Student: The target is a bacterial antibiotic biosynthesis monooxygenase: MISVVATITAREGGLPELLEHINDNLPSVRAEHGCIEYLPMVDAESGMAAQVNDSNVVIMLEKWETMEALHDHAIAPHMLDYREKVKDIVQSVSLKVLEPA

The starting nanobody, numbered sequentially along its chain, is: QVQLVESGGGLVQPGGSLRLSCVASGFTLSSPNIYATGWFRQAPGKEREGLSLIGTKSDGRTSYSDSVKGRFTISRDNAKNTVYLQMNSLKPEDTAVYYCVAGPDYSRPYDSYWGQGTQVTVSS

Tutor: Every structure and binding verdict here comes from prediction, not measurement.

Student: What does the first trial, Arg61→Tyr/Tyr106→Phe/Ser112→Asn, do to the nanobody?

Tutor: It gives a poorer predicted binder, so the start remains the reference. In CDR2, Arg61 forms a salt bridge with target Asp72 and lies against Glu68 and His71; uncharged tyrosine keeps only His71. In CDR3, Phe106 loses target Leu95 and Asn112 has no stable partner. The pose also shifts, loosening binder Tyr110, so the cause may be shared.

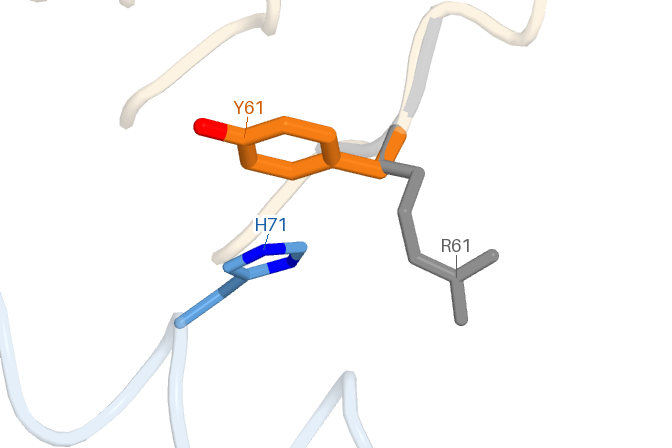
Arg61→Tyr beside target His71, with the old side chain gray, the new orange and the target blue. Each close-up shows one of several predicted models, with close polar atoms joined by dashes; the text goes by what most predictions agree on, which may be fewer bonds.

Student: What about Ser107→Asp/Ser112→Asn in CDR3?

Tutor: Predicted binding is essentially unchanged, and neither swap is kept. Position 107 engages nothing either way. Asn112's longer amide hydrogen-bonds to target Glu84, which serine only grazes, but binder Ala36 loses target Ile75. An added hydrogen bond need not bring a net benefit.

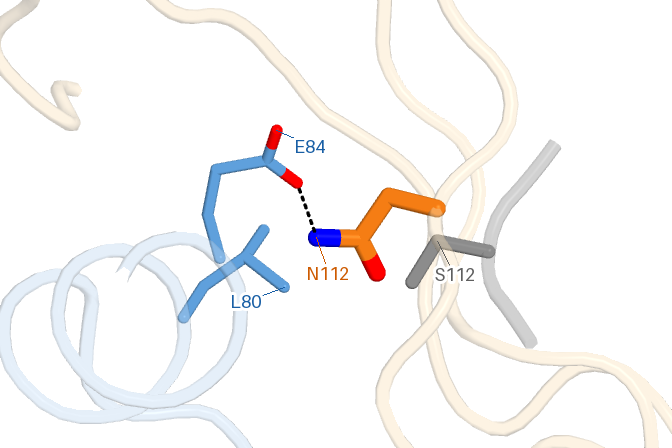
Ser112→Asn with target Leu80 and Glu84.

Student: And Tyr35→Trp/Gly55→Leu?

Tutor: That is a large predicted loss. In the reference, CDR1's Tyr35 rests against target Ala74 and Ile75, and CDR2's Gly55 skims Ile75. Enlarging both may crowd this patch, but the variant cannot be placed reliably enough to tell.

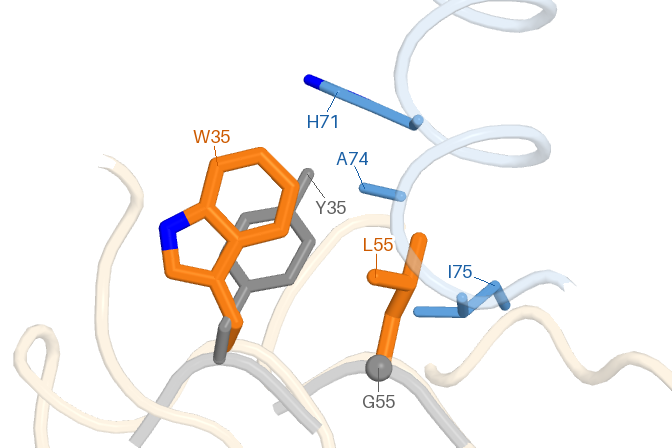
Tyr35→Trp/Gly55→Leu with target His71, Ala74 and Ile75.

Student: How does Arg108→Lys/Pro109→Ser fare?

Tutor: Predicted binding stays about level, and the reference stands. Neither positive side chain at CDR3 position 108 holds the target, and Ser109 gives up only proline's faint touch on target Gln91, so little contact is at stake.

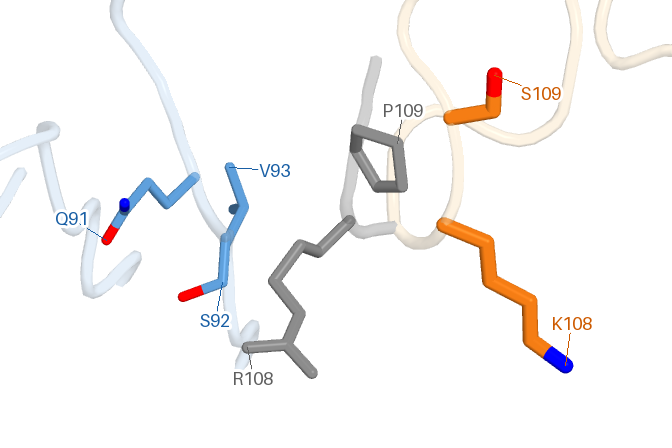
Arg108→Lys/Pro109→Ser with target Gln91, Ser92 and Val93.

Student: What happens with Leu53→Tyr/Arg61→Trp/Tyr106→Trp?

Tutor: Predicted binding is reduced. In CDR2, Tyr53 hydrogen-bonds to target Ile75's backbone but drops leucine's contact with Leu80. Trp106 adds target Ala74 and a backbone hydrogen bond to Arg83, while Trp61 forfeits the salt bridge. The pose shifts, taking framework Phe40 off target Leu80 and Asp81. The new contacts apparently fail to repay these losses.

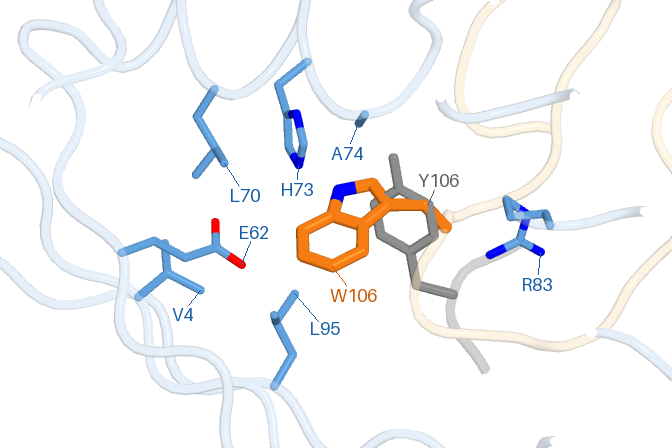
Tyr106→Trp with target residues including Ala74, Arg83 and Leu95.

Student: And the pair Leu53→Tyr/Arg61→Tyr?

Tutor: This is a poorer predicted binder too. Tyr61 hydrogen-bonds to target Asp72 and the Glu68 backbone, but neutral bonds may not replace a charge pair. Tyr53 again keeps target Ile75 without Leu80, and framework Ser63 loses its bond to the Ile75 backbone, so either swap could be responsible.

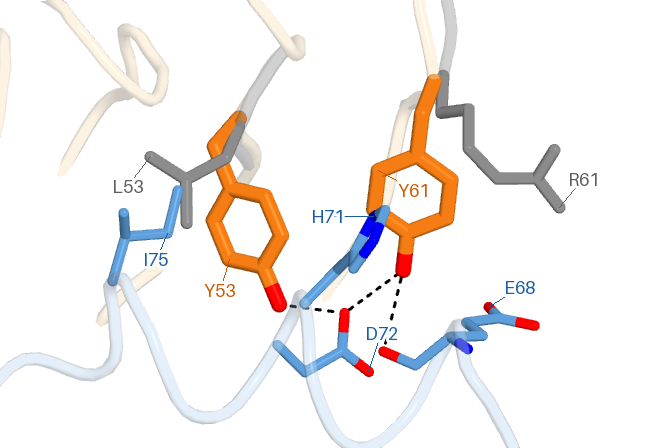
Leu53→Tyr/Arg61→Tyr with target Glu68, His71, Asp72 and Ile75.

Student: What comes of Arg61→Phe/Gly103→Glu/Ser107→Leu?

Tutor: Predicted binding is sharply reduced, with no trustworthy pose to inspect. Phenylalanine cannot form arginine's bridge to target Asp72. In CDR3, Gly103 and Ser107 have no lasting contacts to lose, though replacing a flexible glycine could distort the loop.

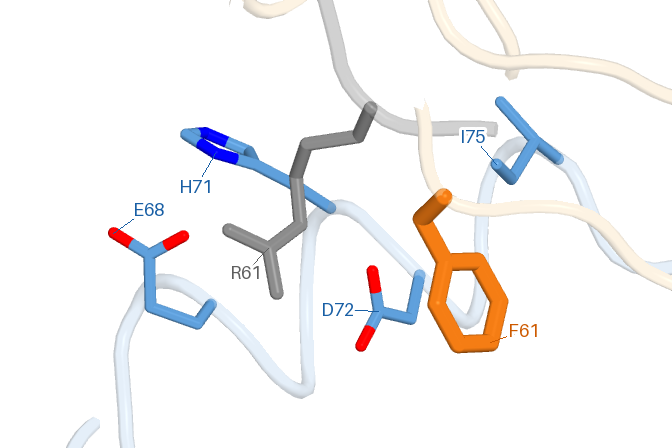
Arg61→Phe with target Glu68, His71, Asp72 and Ile75.

Student: How about Tyr35→Arg/Pro104→Ala/Tyr110→Leu?

Tutor: The result is a predicted loss. CDR3's Tyr110 spreads across target Arg83, Val86, Lys87, Val90 and Val93, whereas the smaller leucine reaches only Arg83. Arg35 loses target Ile75 and scarcely meets Ala74, and Ala104 gives up a light touch on target Arg83. The aromatic rings probably cover these largely nonpolar patches better.

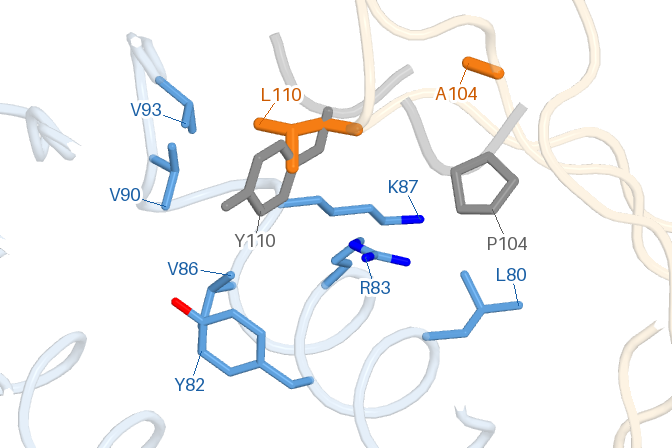
Pro104→Ala/Tyr110→Leu with target residues including Arg83, Val86, Val90 and Val93.

Student: What does Arg61→Thr/Thr62→Val do in CDR2?

Tutor: It makes a far poorer predicted binder, whose position on the target is uncertain. Thr62 only brushes target Ile75 in the reference, so the likelier culprit is Thr61, too short and uncharged to bridge to target Asp72. The trial does not separate them, though.

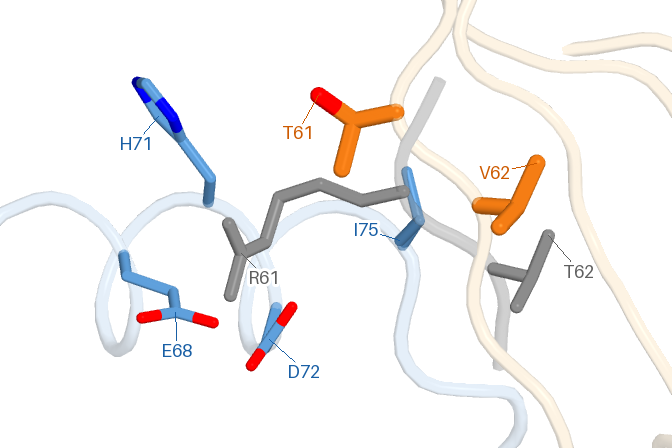
Arg61→Thr/Thr62→Val with target Glu68, His71, Asp72 and Ile75.

Student: And Thr28→Lys/Asn33→Gly/Gly55→Asn?

Tutor: There is no appreciable predicted change, so the start is still the reference. CDR1 positions 28 and 33 have no stable partners before or after. Asn55 skims target Ile75 as glycine does, although binder Ala36 loses that residue. Glycine therefore seems dispensable at 55.

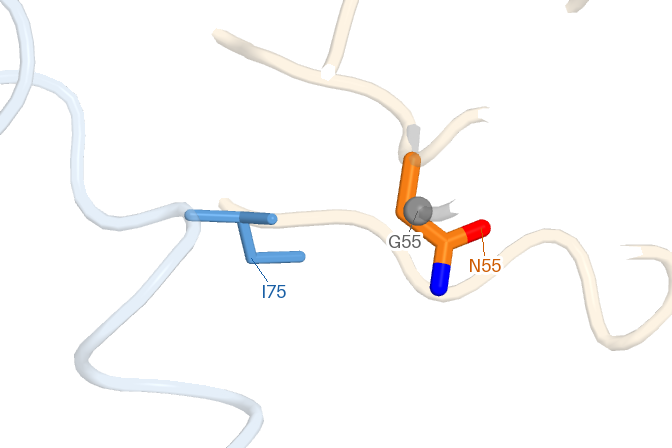
Gly55→Asn beside target Ile75.

Student: What about Pro104→Leu/Pro109→Ser?

Tutor: This is a predicted gain, and both swaps enter the reference. The CDR3 prolines lightly touch target Arg83 and Gln91, respectively, and neither replacement makes a steady contact, so direct contacts don't explain it. Elsewhere, binder Leu53 gains target Pro77 and binder Arg61 leaves target Glu68. Removing rigid prolines may let the loop settle differently.

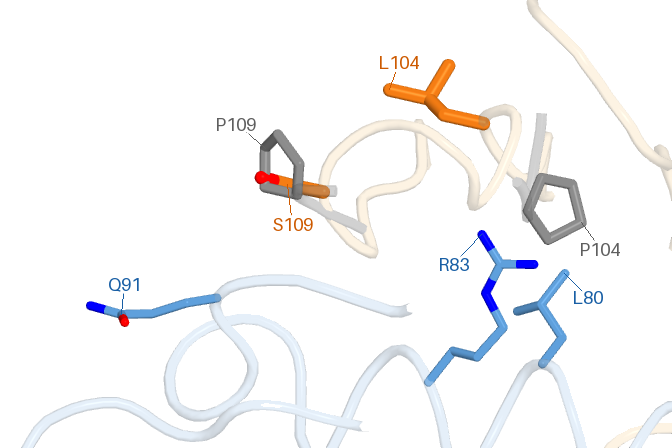
Pro104→Leu/Pro109→Ser with target Leu80, Arg83 and Gln91.

Student: How does Arg61→Met/Gly103→Ser/Tyr110→Leu compare with that reference?

Tutor: Predicted binding is greatly reduced. Met61 retains target His71 but has no salt bridge, and Leu110 holds target Lys87 and Val90 while losing Arg83, Val86 and Val93. Ser103 sits more firmly against target Leu80, apparently too little to offset weakening both sites.

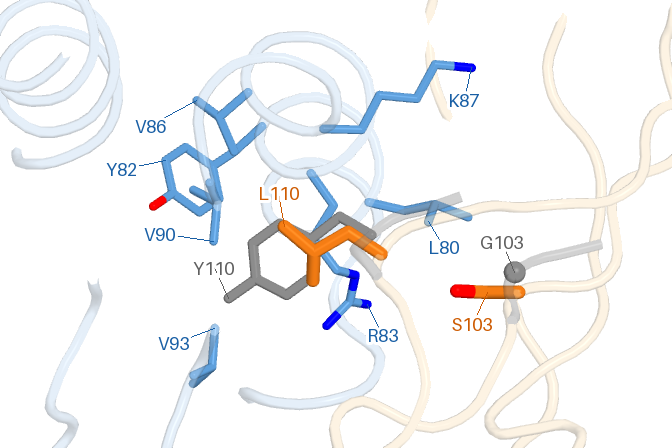
Gly103→Ser/Tyr110→Leu with target residues including Leu80, Lys87 and Val90.

Student: And Tyr35→Trp/Arg61→His/Tyr110→Trp?

Tutor: That design is a poorer predicted binder. Trp35 adds target Ala74 and Leu80 but loses the hydrogen bond that tyrosine now makes to Arg83. Trp110 trades target Lys87 for Tyr82. His61, shorter than arginine and mostly neutral, offers target Asp72 only a hydrogen bond. Broader rings seemingly cannot make up for the diminished polar interactions.

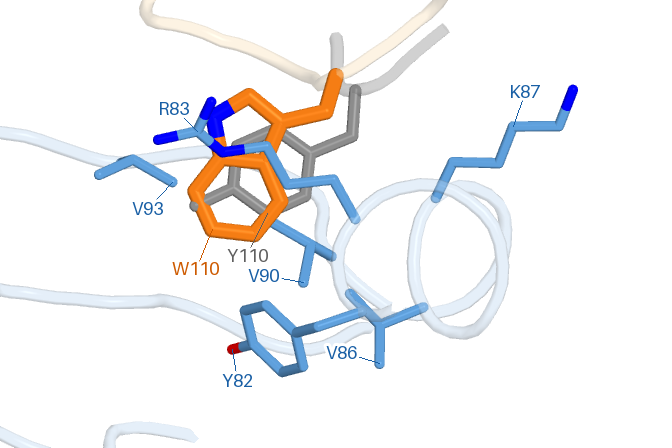
Tyr110→Trp with target Tyr82, Arg83, Val86, Lys87, Val90 and Val93.

Student: What happens with Asn33→Ser/Leu53→Ile/Gly103→Ala?

Tutor: Predicted binding is improved, and all three swaps join the reference. Ile53 keeps leucine's hydrophobic partners, target Ile75, Pro77 and Leu80. Ala103 grazes target Arg83 as well as Leu80, and position 33 stays unengaged. Binder Tyr35 moves its hydrogen bond from target Arg83 to the Ala74 backbone, and binder Asp111's backbone bonds to Arg83, although binder Val101 and Tyr106 lose some packing. This suggests a subtle refitting, with no single swap to credit.

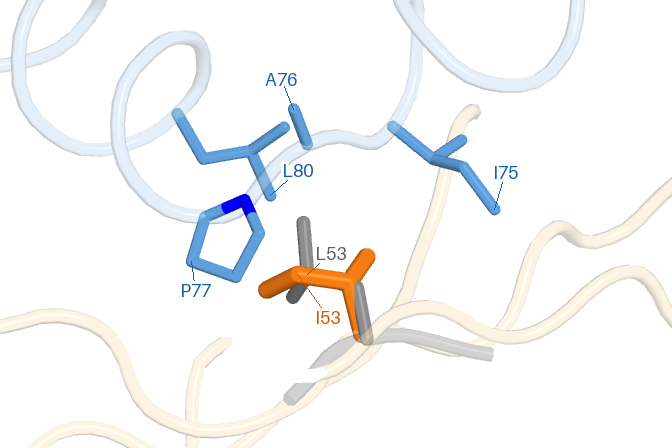
Leu53→Ile with target Ile75, Ala76, Pro77 and Leu80.

Student: How about Arg61→Ser/Asp105→Glu/Ser109→Arg?

Tutor: A predicted loss follows. Little Ser61 loses target His71 and the Asp72 salt bridge. In CDR3, Glu105 drops a faint contact with target Arg83, and Arg109 merely brushes target Lys87, Val90 and Gln91. Binder Arg108 gains a backbone bond to target Val93, but binder Tyr35 slips off target Ala74 and Ile75.

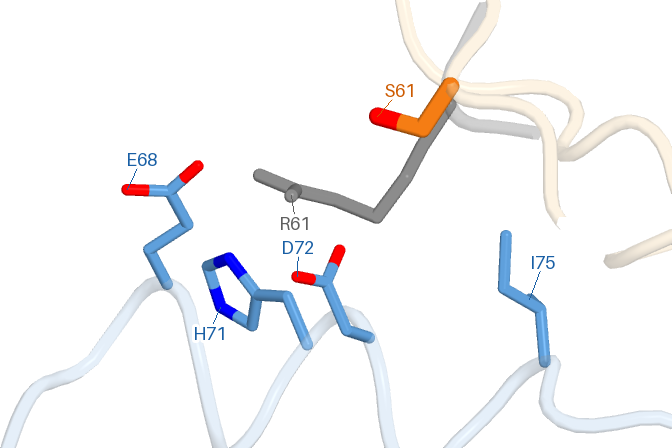
Arg61→Ser with target Glu68, His71, Asp72 and Ile75.

Student: What does Arg108→His/Tyr110→Trp/Ser112→Val give?

Tutor: It gives a much poorer predicted binder. Trp110 keeps tyrosine's partners and adds target Tyr82 and Val90. His108 loses light contacts around target Gln91, Val112 only skims target Glu84, and binder Asp111's backbone bond to target Arg83 disappears. That bond may matter, but the contacts don't readily explain so large a drop.

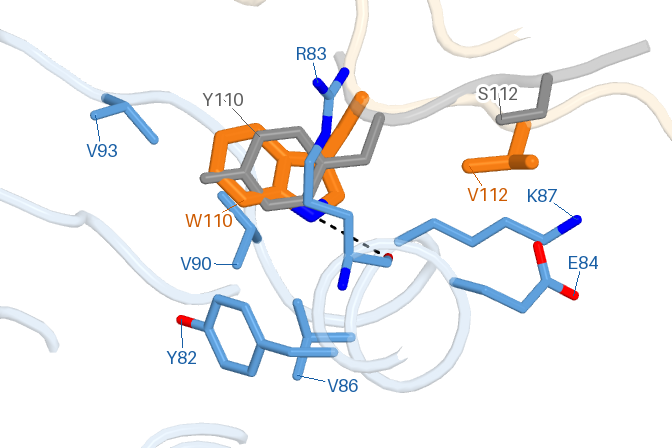
Tyr110→Trp/Ser112→Val with target residues including Tyr82, Arg83, Glu84 and Val90.

Student: And Arg61→Ser/Asp111→Glu?

Tutor: Predicted binding is reduced. In CDR3, Glu111 preserves both the negative charge and the backbone bond to target Arg83. Ser61 loses target His71 and Asp72 and hardly reaches Ile75, so the missing arginine is the likelier cause.

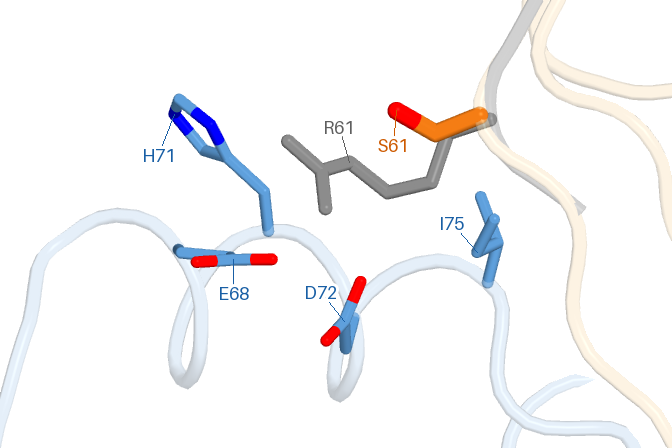
Arg61→Ser with target Glu68, His71, Asp72 and Ile75.

Student: Which design is best overall?

Tutor: The reference carrying Asn33→Ser/Leu53→Ile/Gly103→Ala/Pro104→Leu/Pro109→Ser. It is a far better predicted binder than the start, with an interface modelled at moderate confidence: QVQLVESGGGLVQPGGSLRLSCVASGFTLSSPSIYATGWFRQAPGKEREGLSIIGTKSDGRTSYSDSVKGRFTISRDNAKNTVYLQMNSLKPEDTAVYYCVAALDYSRSYDSYWGQGTQVTVSS

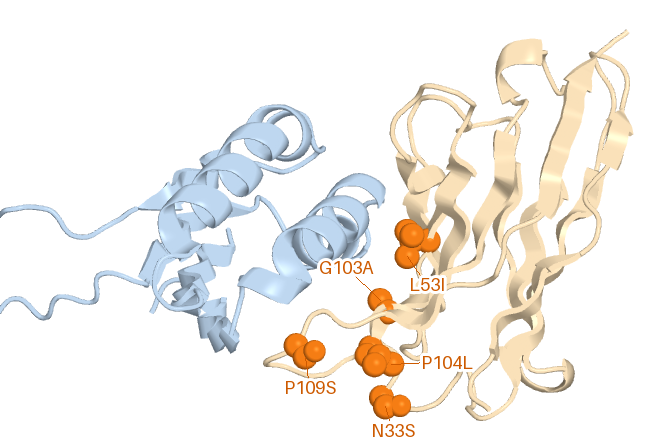
The final complex, target pale blue and binder pale orange, with changed side chains as orange spheres.

Student: So what does this target want from a binder?

Tutor: The predictions favor a long, positive arginine at binder position 61, paired with target Asp72. Every trial replacing it fares worse, though always alongside other swaps. They favor tyrosine at 35, over target Ala74 and Ile75, and at 110, against target Arg83, Val86, Lys87 and Val93. Position 53 suits isoleucine or leucine, facing target Ile75, Pro77 and Leu80.

The framework contributes too, although no trial varies it: Phe40 covers target Leu80 and Asp81, Ser63 bonds to target Ile75's backbone, and Trp114 bonds to target Glu84. In CDR3, the favored loop lacks prolines at 104 and 109, and the backbones of Leu104 and Asp111 end up bonding to target Arg83.

The predictions argue against combinations that remove Arg61, put tyrosine at 53, shrink Tyr110 to leucine, change Tyr35 to arginine, or enlarge either tyrosine to tryptophan. They favor keeping the charge pair and both rings while making modest changes around them.